The target was a DUF190 domain-containing protein. The site considered here combined two helical stretches with neighbouring loops, and mixed aromatic, aliphatic and polar side chains.

Target sequence: MKQSGIGRLLRIFVDENDRWYGQPLYTAIVEALRRNGAAGATVFRSVEGFGAHRELHQAHIFSLMPNLPILIEVVDSEERIDALVPLIEEMVSEGLVTLERVEFFRYSREPG

The binder was an antibody Fv, with residues numbered sequentially along each chain.

Starting design: VH: QVQLVQSGAEVKKPGASVKVSCKAFGYSLIVAVIHWVRQAPGQGLEWVGWIPFFNGNTNYAQKFQGRVTMTRDTSISTAYMELSRLRSDDTAVYYCARVVYDPVAGGRKYYWGQGTMVTVSS VL: DIQMTQSPSSVSASVGDRVTIACRASQSVSNNFNWYQQRPGKAPQLLIYAASTLHSGVPSRFSGSGSGTDFTLTINSLQPEDFATYYCQQDKNFILTFGGGTKLEIK

Predicted complex (target, then binder):
Amino acid sequence: MKQSGIGRLLRIFVDENDRWYGQPLYTAIVEALRRNGAAGATVFRSVEGFGAHRELHQAHIFSLMPNLPILIEVVDSEERIDALVPLIEEMVSEGLVTLERVEFFRYSREPG
Amino acid sequence: QVQLVQSGAEVKKPGASVKVSCKAFGYSLIVAVIHWVRQAPGQGLEWVGWIPFFNGNTNYAQKFQGRVTMTRDTSISTAYMELSRLRSDDTAVYYCARVVYDPVAGGRKYYWGQGTMVTVSS
Amino acid sequence: DIQMTQSPSSVSASVGDRVTIACRASQSVSNNFNWYQQRPGKAPQLLIYAASTLHSGVPSRFSGSGSGTDFTLTINSLQPEDFATYYCQQDKNFILTFGGGTKLEIK
């Protein structure tokens, strides 16, 4: 079945080596999103990029400790995303958070 | 309006253990992290460690490693600090503090409990 | 491990005076730096966070400055309620370190 509507895309940009109380920040964010009812989250690791320190990092260049940008994406209702943003702001001290309006189409095998 | 309420004062003998509780009210606790700080009479502030509510993965100051255990019960919004093998120099006020990040100023604020006096005497 | 060196350890001053308290970190903490006031028998009270941002309800006679390793708390026109002990604190990498404190006493 196909359902459509207007939602919100939350994008969270942090560095791979960012830490949040003993664990990778991106892992802690995904855990917080899951525990707070996000419909889903996808984590992307970049192959090249730079963050707030303006140092270029590349996955193909062998370095002892590369620090590649990480992107976390969540698509959900406007209501859900607005409830999640304060949690993310608590955890992200350096990085970028963006909100975008999106039209979505959800496909499922079963009528709800 | 973050508010932390700690358990009452304790008197213990050397060699015993003490467990102090810290109940949090107000703001969402899912990403909350609780710090513990102590202050001996007439002395400065000393960090003991921290515990995040959602995973319970602690970090202790080296001085307390092996003697301190921090836990939490998410169902009642309460953090605990247990200090074992007490000595007279563990006599102090023990504070819990909740960290809150201010994204506009780019800084962290700490909201403190009222403190729990622990007296270790023979 | 980041050490915080706070000076002076005590200061005597009169109501209306201007007082400056210094704190030095053993390595850069950027703006991960707070100031606290503590009255006898009370928990520490946040005055300034992010090095220079006044906490809600703190009088404007308090100000903080500095970044990196050298930080200063200034109290303009001391009031009777300002006689207390002051602590600096850093929290870089989520580990807290405090200065030794500055006791501000009435002259």

All structures and binding outcomes described here came from computational prediction, and none was measured.

Round 1 paired VH W50M in CDR-H2 with VH Y101N in CDR-H3, and the variant ranked lower than the start. Two aromatic side chains gave way to a flexible thioether and a small amide. Neither design could be placed reliably on the target, so no particular contact explained the decline.

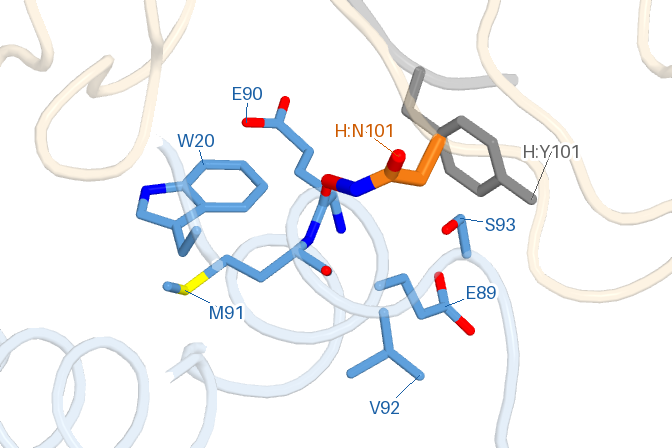
VH Y101N is shown with target Trp20 and Glu89 to Ser93, with the old side chain gray, the new one orange and the target residues blue. In every panel, a dashed line is a polar contact in that particular model; the text goes by what most predictions agree on, which may be fewer bonds.

In round 2, VH F54Q decreased predicted affinity. The substitution put a polar amide in place of a hydrophobic ring in CDR-H2, and the binding mode remained uncertain.

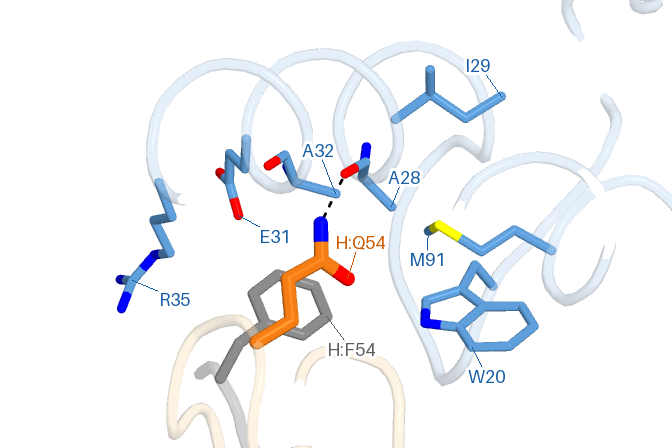
VH F54Q is shown with target residues including Trp20, Ala28, Glu31, Ala32 and Arg35.

VH P52E, in round 3, also ranked lower than the start. Glutamate added a charge to CDR-H2 and removed proline's restraint on the backbone, but without a dependable model of the complex neither effect could be blamed.

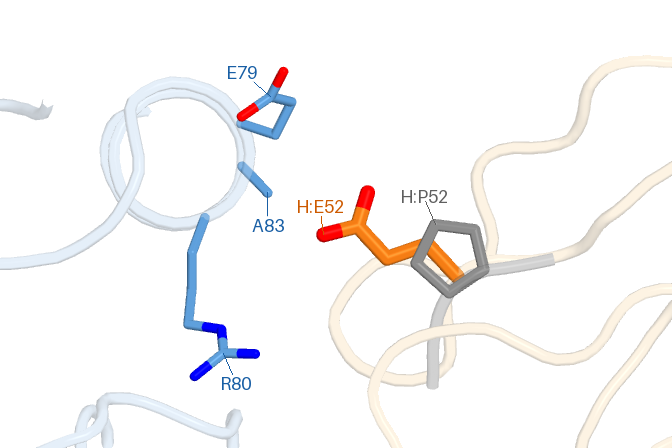
VH P52E appears with target Glu79, Arg80 and Ala83, with the old binder superimposed on the new pose.

Round 4 introduced VH V33Y in CDR-H1, and the variant was predicted to bind more weakly. A small branched side chain became a bulky phenol, and the Fv still had no well-defined position on the target.

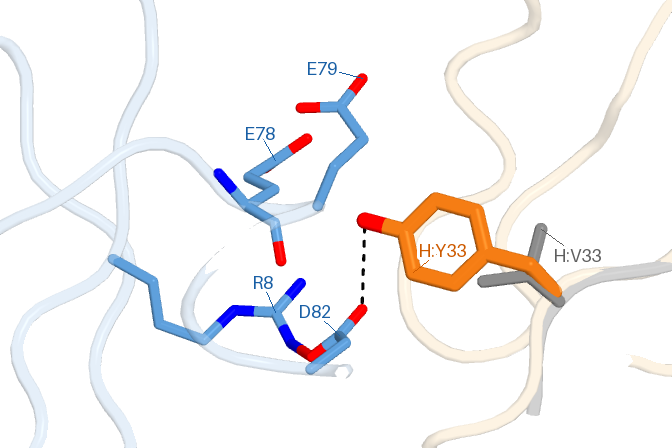
VH V33Y appears with target Arg8, Glu78, Glu79 and Asp82, with the old binder superimposed on the new pose.

With VH Y101F in round 5, predicted affinity was again lower. Only a hydroxyl was removed, which suggested a role for that group, although the model was too uncertain to identify a partner. The start remained the best design so far.

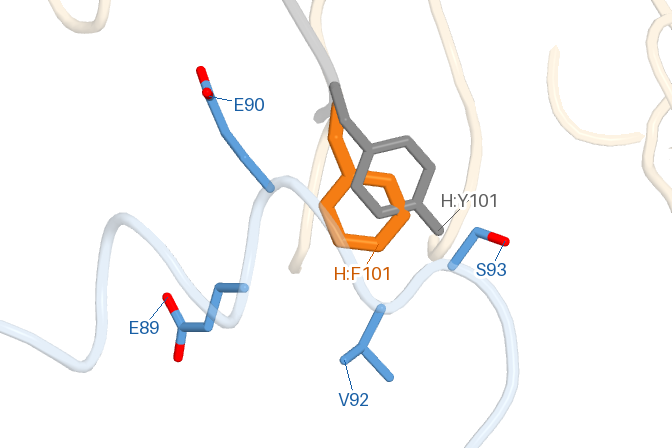
VH Y101F is shown with target Glu89, Glu90, Val92 and Ser93.

Round 6 made the substitution VH F54L, and predicted affinity increased greatly. The Fv now adopted a well-defined pose. The leucine lay against target Trp20 and the helical residues Ala28, Glu31, Ala32 and Arg35, and its backbone formed a hydrogen bond to that arginine. Alanines can leave a shallow nonpolar hollow on a helix, and leucine probably fitted this surface better than either the broader phenylalanine or the polar glutamine. The substitution was carried forward.

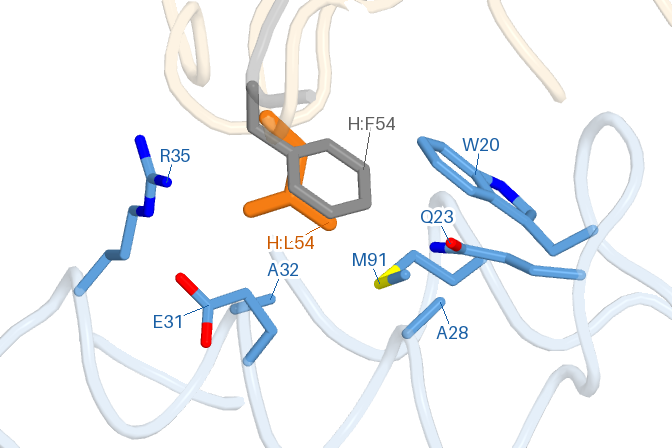
VH F54L is shown with target residues including Trp20, Ala28, Glu31, Ala32 and Arg35.

Round 7 added VH V31I in CDR-H1 and VH V99P in CDR-H3, and the design ranked higher. VH Ile31 kept valine's contacts with target Leu87, Glu90 and Met91 and, being one carbon larger, also reached Trp20. VH Val99 had grazed target Tyr21 and Glu90, whereas proline brushed only Tyr21. Nearby, VH Ser28 gained a hydrogen bond to target Glu90. Fuller packing or a stiffer CDR-H3 could have helped, but the round did not separate them. Both substitutions were kept.

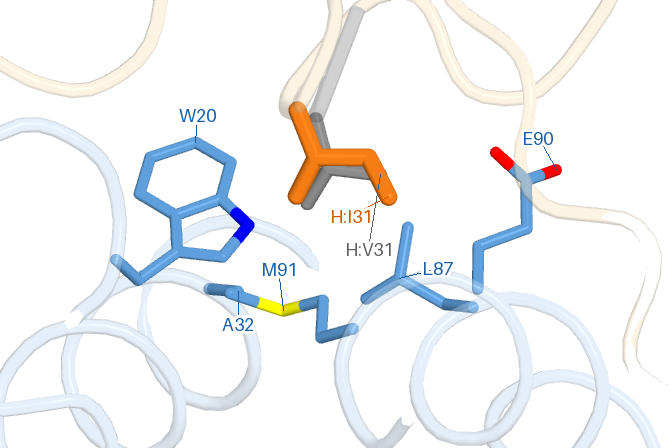
VH V31I is drawn with target Trp20, Ala32, Leu87, Glu90 and Met91.

In round 8, the VL N32W variant was predicted to bind more tightly. The asparagine in CDR-L1 had made no persistent contact with the target, while tryptophan rested against target Ser93. The large indole apparently spanned a gap that the short amide could not. This variant became the best design so far.

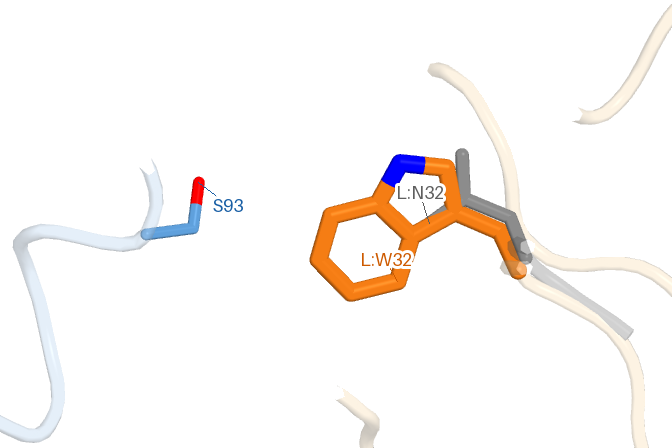
VL N32W is drawn with target Ser93.

Round 9 combined VH I31V with VL F94Y in CDR-L3, leaving predicted affinity essentially unchanged. VL Phe94 had packed against target Arg19, Trp20 and Tyr21; tyrosine retained the aromatic neighbours and hydrogen-bonded to the Arg19 backbone. The shorter VH Val31 lost touch with target Trp20 and Leu87. Target Glu90 exchanged its contacts with VH Tyr27 and Ser28 for a hydrogen bond to the VH Tyr101 backbone. These shifts may have been minor or may have cancelled, and neither substitution was retained.

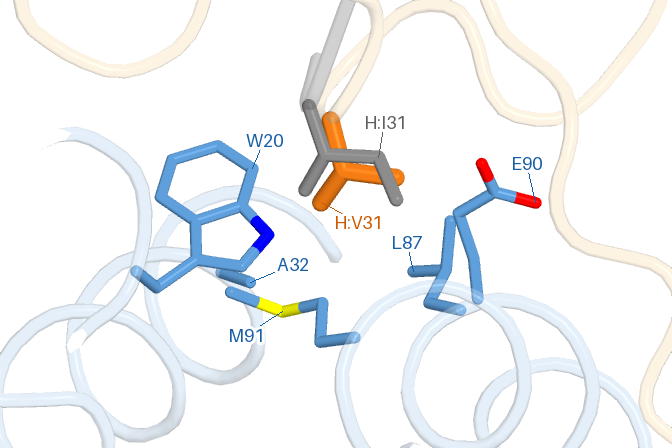
VH I31V is shown with target Trp20, Ala32, Leu87, Glu90 and Met91.

VH S28R and VL F94M entered together in round 10, and the variant ranked far lower. In CDR-H1, arginine replaced serine's hydrogen bond to target Glu90 with a salt bridge and touched target Pro86 and Leu87. VL Met94 kept contact with target Tyr21 but lost Arg19 and Trp20. Elsewhere, VH Pro52 met target Tyr21, and VH Tyr27 left target Glu90. Losing the ring that covered the target loop was a plausible cause, although the bulky arginine could also have been responsible.

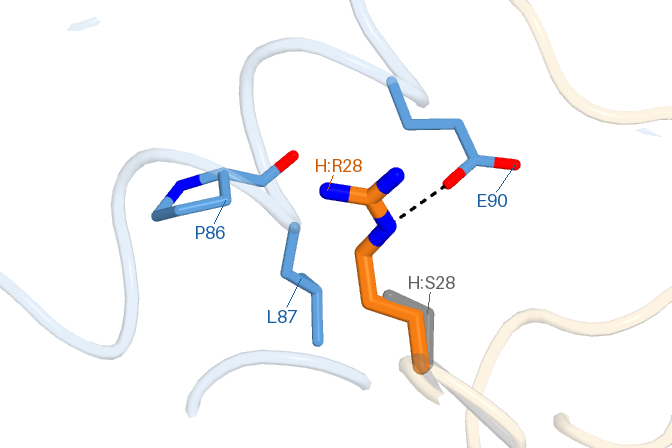
VH S28R is shown with target Pro86, Leu87 and Glu90.

In round 11, VH V100K made little difference to predicted affinity and was not kept. The CDR-H3 valine had only skimmed target Glu90. Lysine formed a salt bridge with it, while VH Tyr27 lost its contact with the same glutamate. Pairing charges requires both to shed water, which may explain why the bridge brought no net benefit.

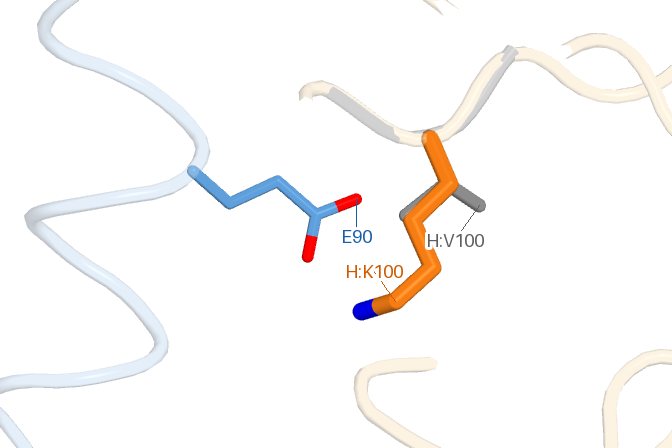
VH V100K is drawn with target Glu90.

Round 12 tested VH N55G in CDR-H2, and predicted affinity decreased sharply. Asparagine had hydrogen-bonded to target Gln23, which glycine scarcely reached. The adjacent VH Leu54 also lost its backbone hydrogen bond to target Arg35, and VH Tyr27 parted from target Glu90. Beyond removing a polar side chain, glycine may have loosened the loop that positioned the leucine.

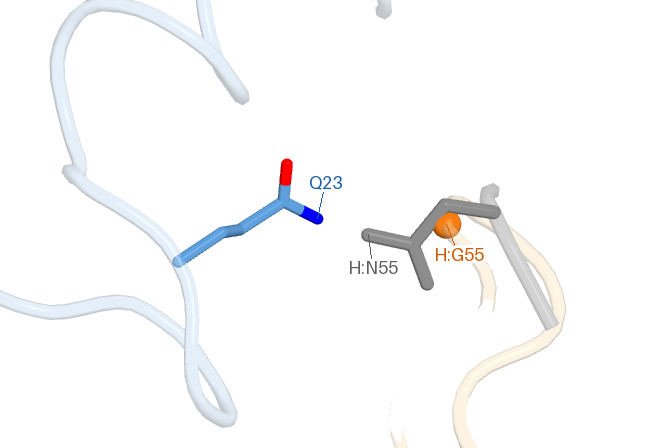
VH N55G is shown with target Gln23.

The VH N55D variant of round 13 ranked about level with the best design so far. Aspartate, nearly identical to asparagine in shape, preserved the hydrogen bond to target Gln23. Taken with the glycine result, this suggested that shape and hydrogen bonding mattered more here than charge. Asparagine stayed in place.

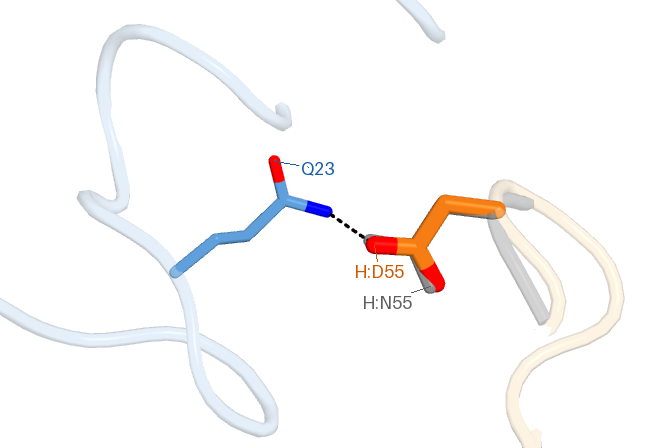
VH N55D is shown with target Gln23.

Round 14 made VH I31V alone, with no appreciable change in predicted affinity. Valine touched target Leu87, Glu90 and Met91 but not Trp20, and target Glu90 switched partners as in round 9. The extra reach of isoleucine thus seemed dispensable in this background. That hinted at a contribution from VH V99P in round 7, although it was never tested alone. The reversion was not adopted.

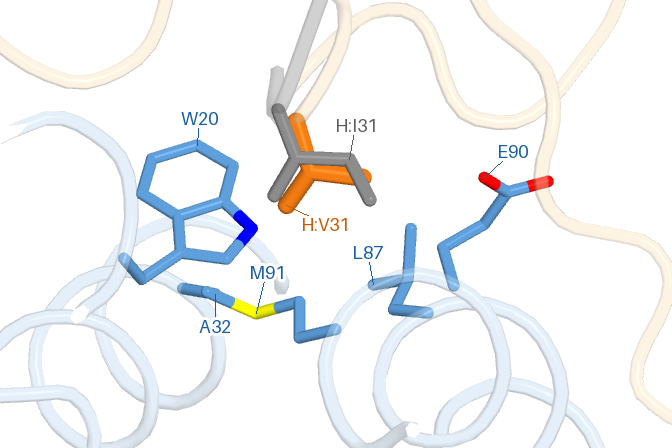
VH I31V is drawn with target Trp20, Ala32, Leu87, Glu90 and Met91.

Round 15 joined VH V33M to VH Y101L, and the variant was predicted to bind far more weakly. VH Val33 had sat against target Trp20 and Tyr21, while VH Tyr101 had packed against target Glu90 and Ser93 and hydrogen-bonded to the Ser93 backbone. After the substitutions, the complex could no longer be modelled reliably. Methionine may have crowded the target's aromatic pair, and leucine lacked tyrosine's ring and hydroxyl, but their effects could not be told apart.

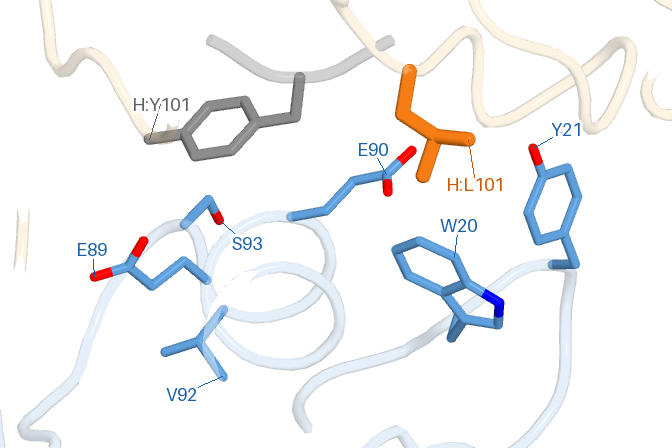
VH Y101L is shown with target Trp20, Tyr21, Glu89, Glu90, Val92 and Ser93.

The best design overall was that of round 8, carrying VH V31I, F54L and V99P with VL N32W. It ranked far higher than the start, and its interface was predicted with confidence.

Final design: VH: QVQLVQSGAEVKKPGASVKVSCKAFGYSLIIAVIHWVRQAPGQGLEWVGWIPFLNGNTNYAQKFQGRVTMTRDTSISTAYMELSRLRSDDTAVYYCARPVYDPVAGGRKYYWGQGTMVTVSS VL: DIQMTQSPSSVSASVGDRVTIACRASQSVSNWFNWYQQRPGKAPQLLIYAASTLHSGVPSRFSGSGSGTDFTLTINSLQPEDFATYYCQQDKNFILTFGGGTKLEIK

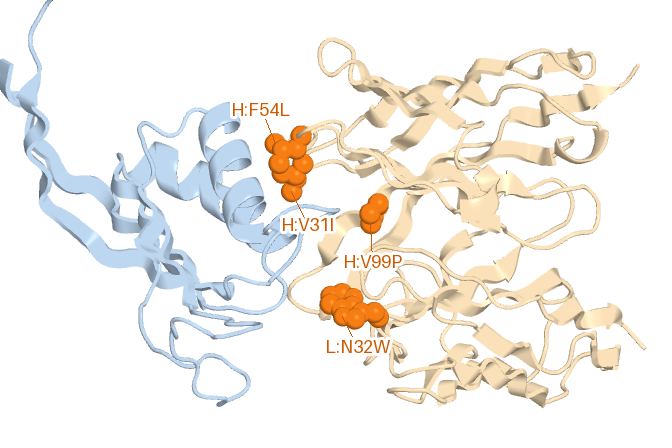
The whole final complex is shown with the target pale blue, the binder pale orange and the side chains that differ from the start as orange spheres.

Above all, the predictions favored leucine at VH 54, set between target Trp20 and the helix bearing Ala28 and Ala32. Beside it, they favored asparagine or aspartate at VH 55 to hydrogen-bond with target Gln23. The target's Trp20 and Tyr21 were covered by hydrophobic side chains, including VH Val33, Trp50 and Pro52 and an aromatic ring at VL 94, where phenylalanine and tyrosine appeared comparable. Along target Leu87 to Ser93, the preferred arrangement had isoleucine or valine at VH 31, tyrosine at VH 101 and tryptophan at VL 32, with serine retained at VH 28.

The predictions disfavored phenylalanine or glutamine at VH 54 and glycine at VH 55. Less certainly, because the evidence came from paired substitutions or unreliable poses, they argued against enlarging VH Val33, placing a charge at VH 52, or giving up VH Trp50, VH Tyr101 or the ring at VL 94. Neither variant with a new salt bridge to target Glu90 ranked higher. What this surface appeared to reward was well-fitted nonpolar packing, supported by hydrogen bonds at its edges.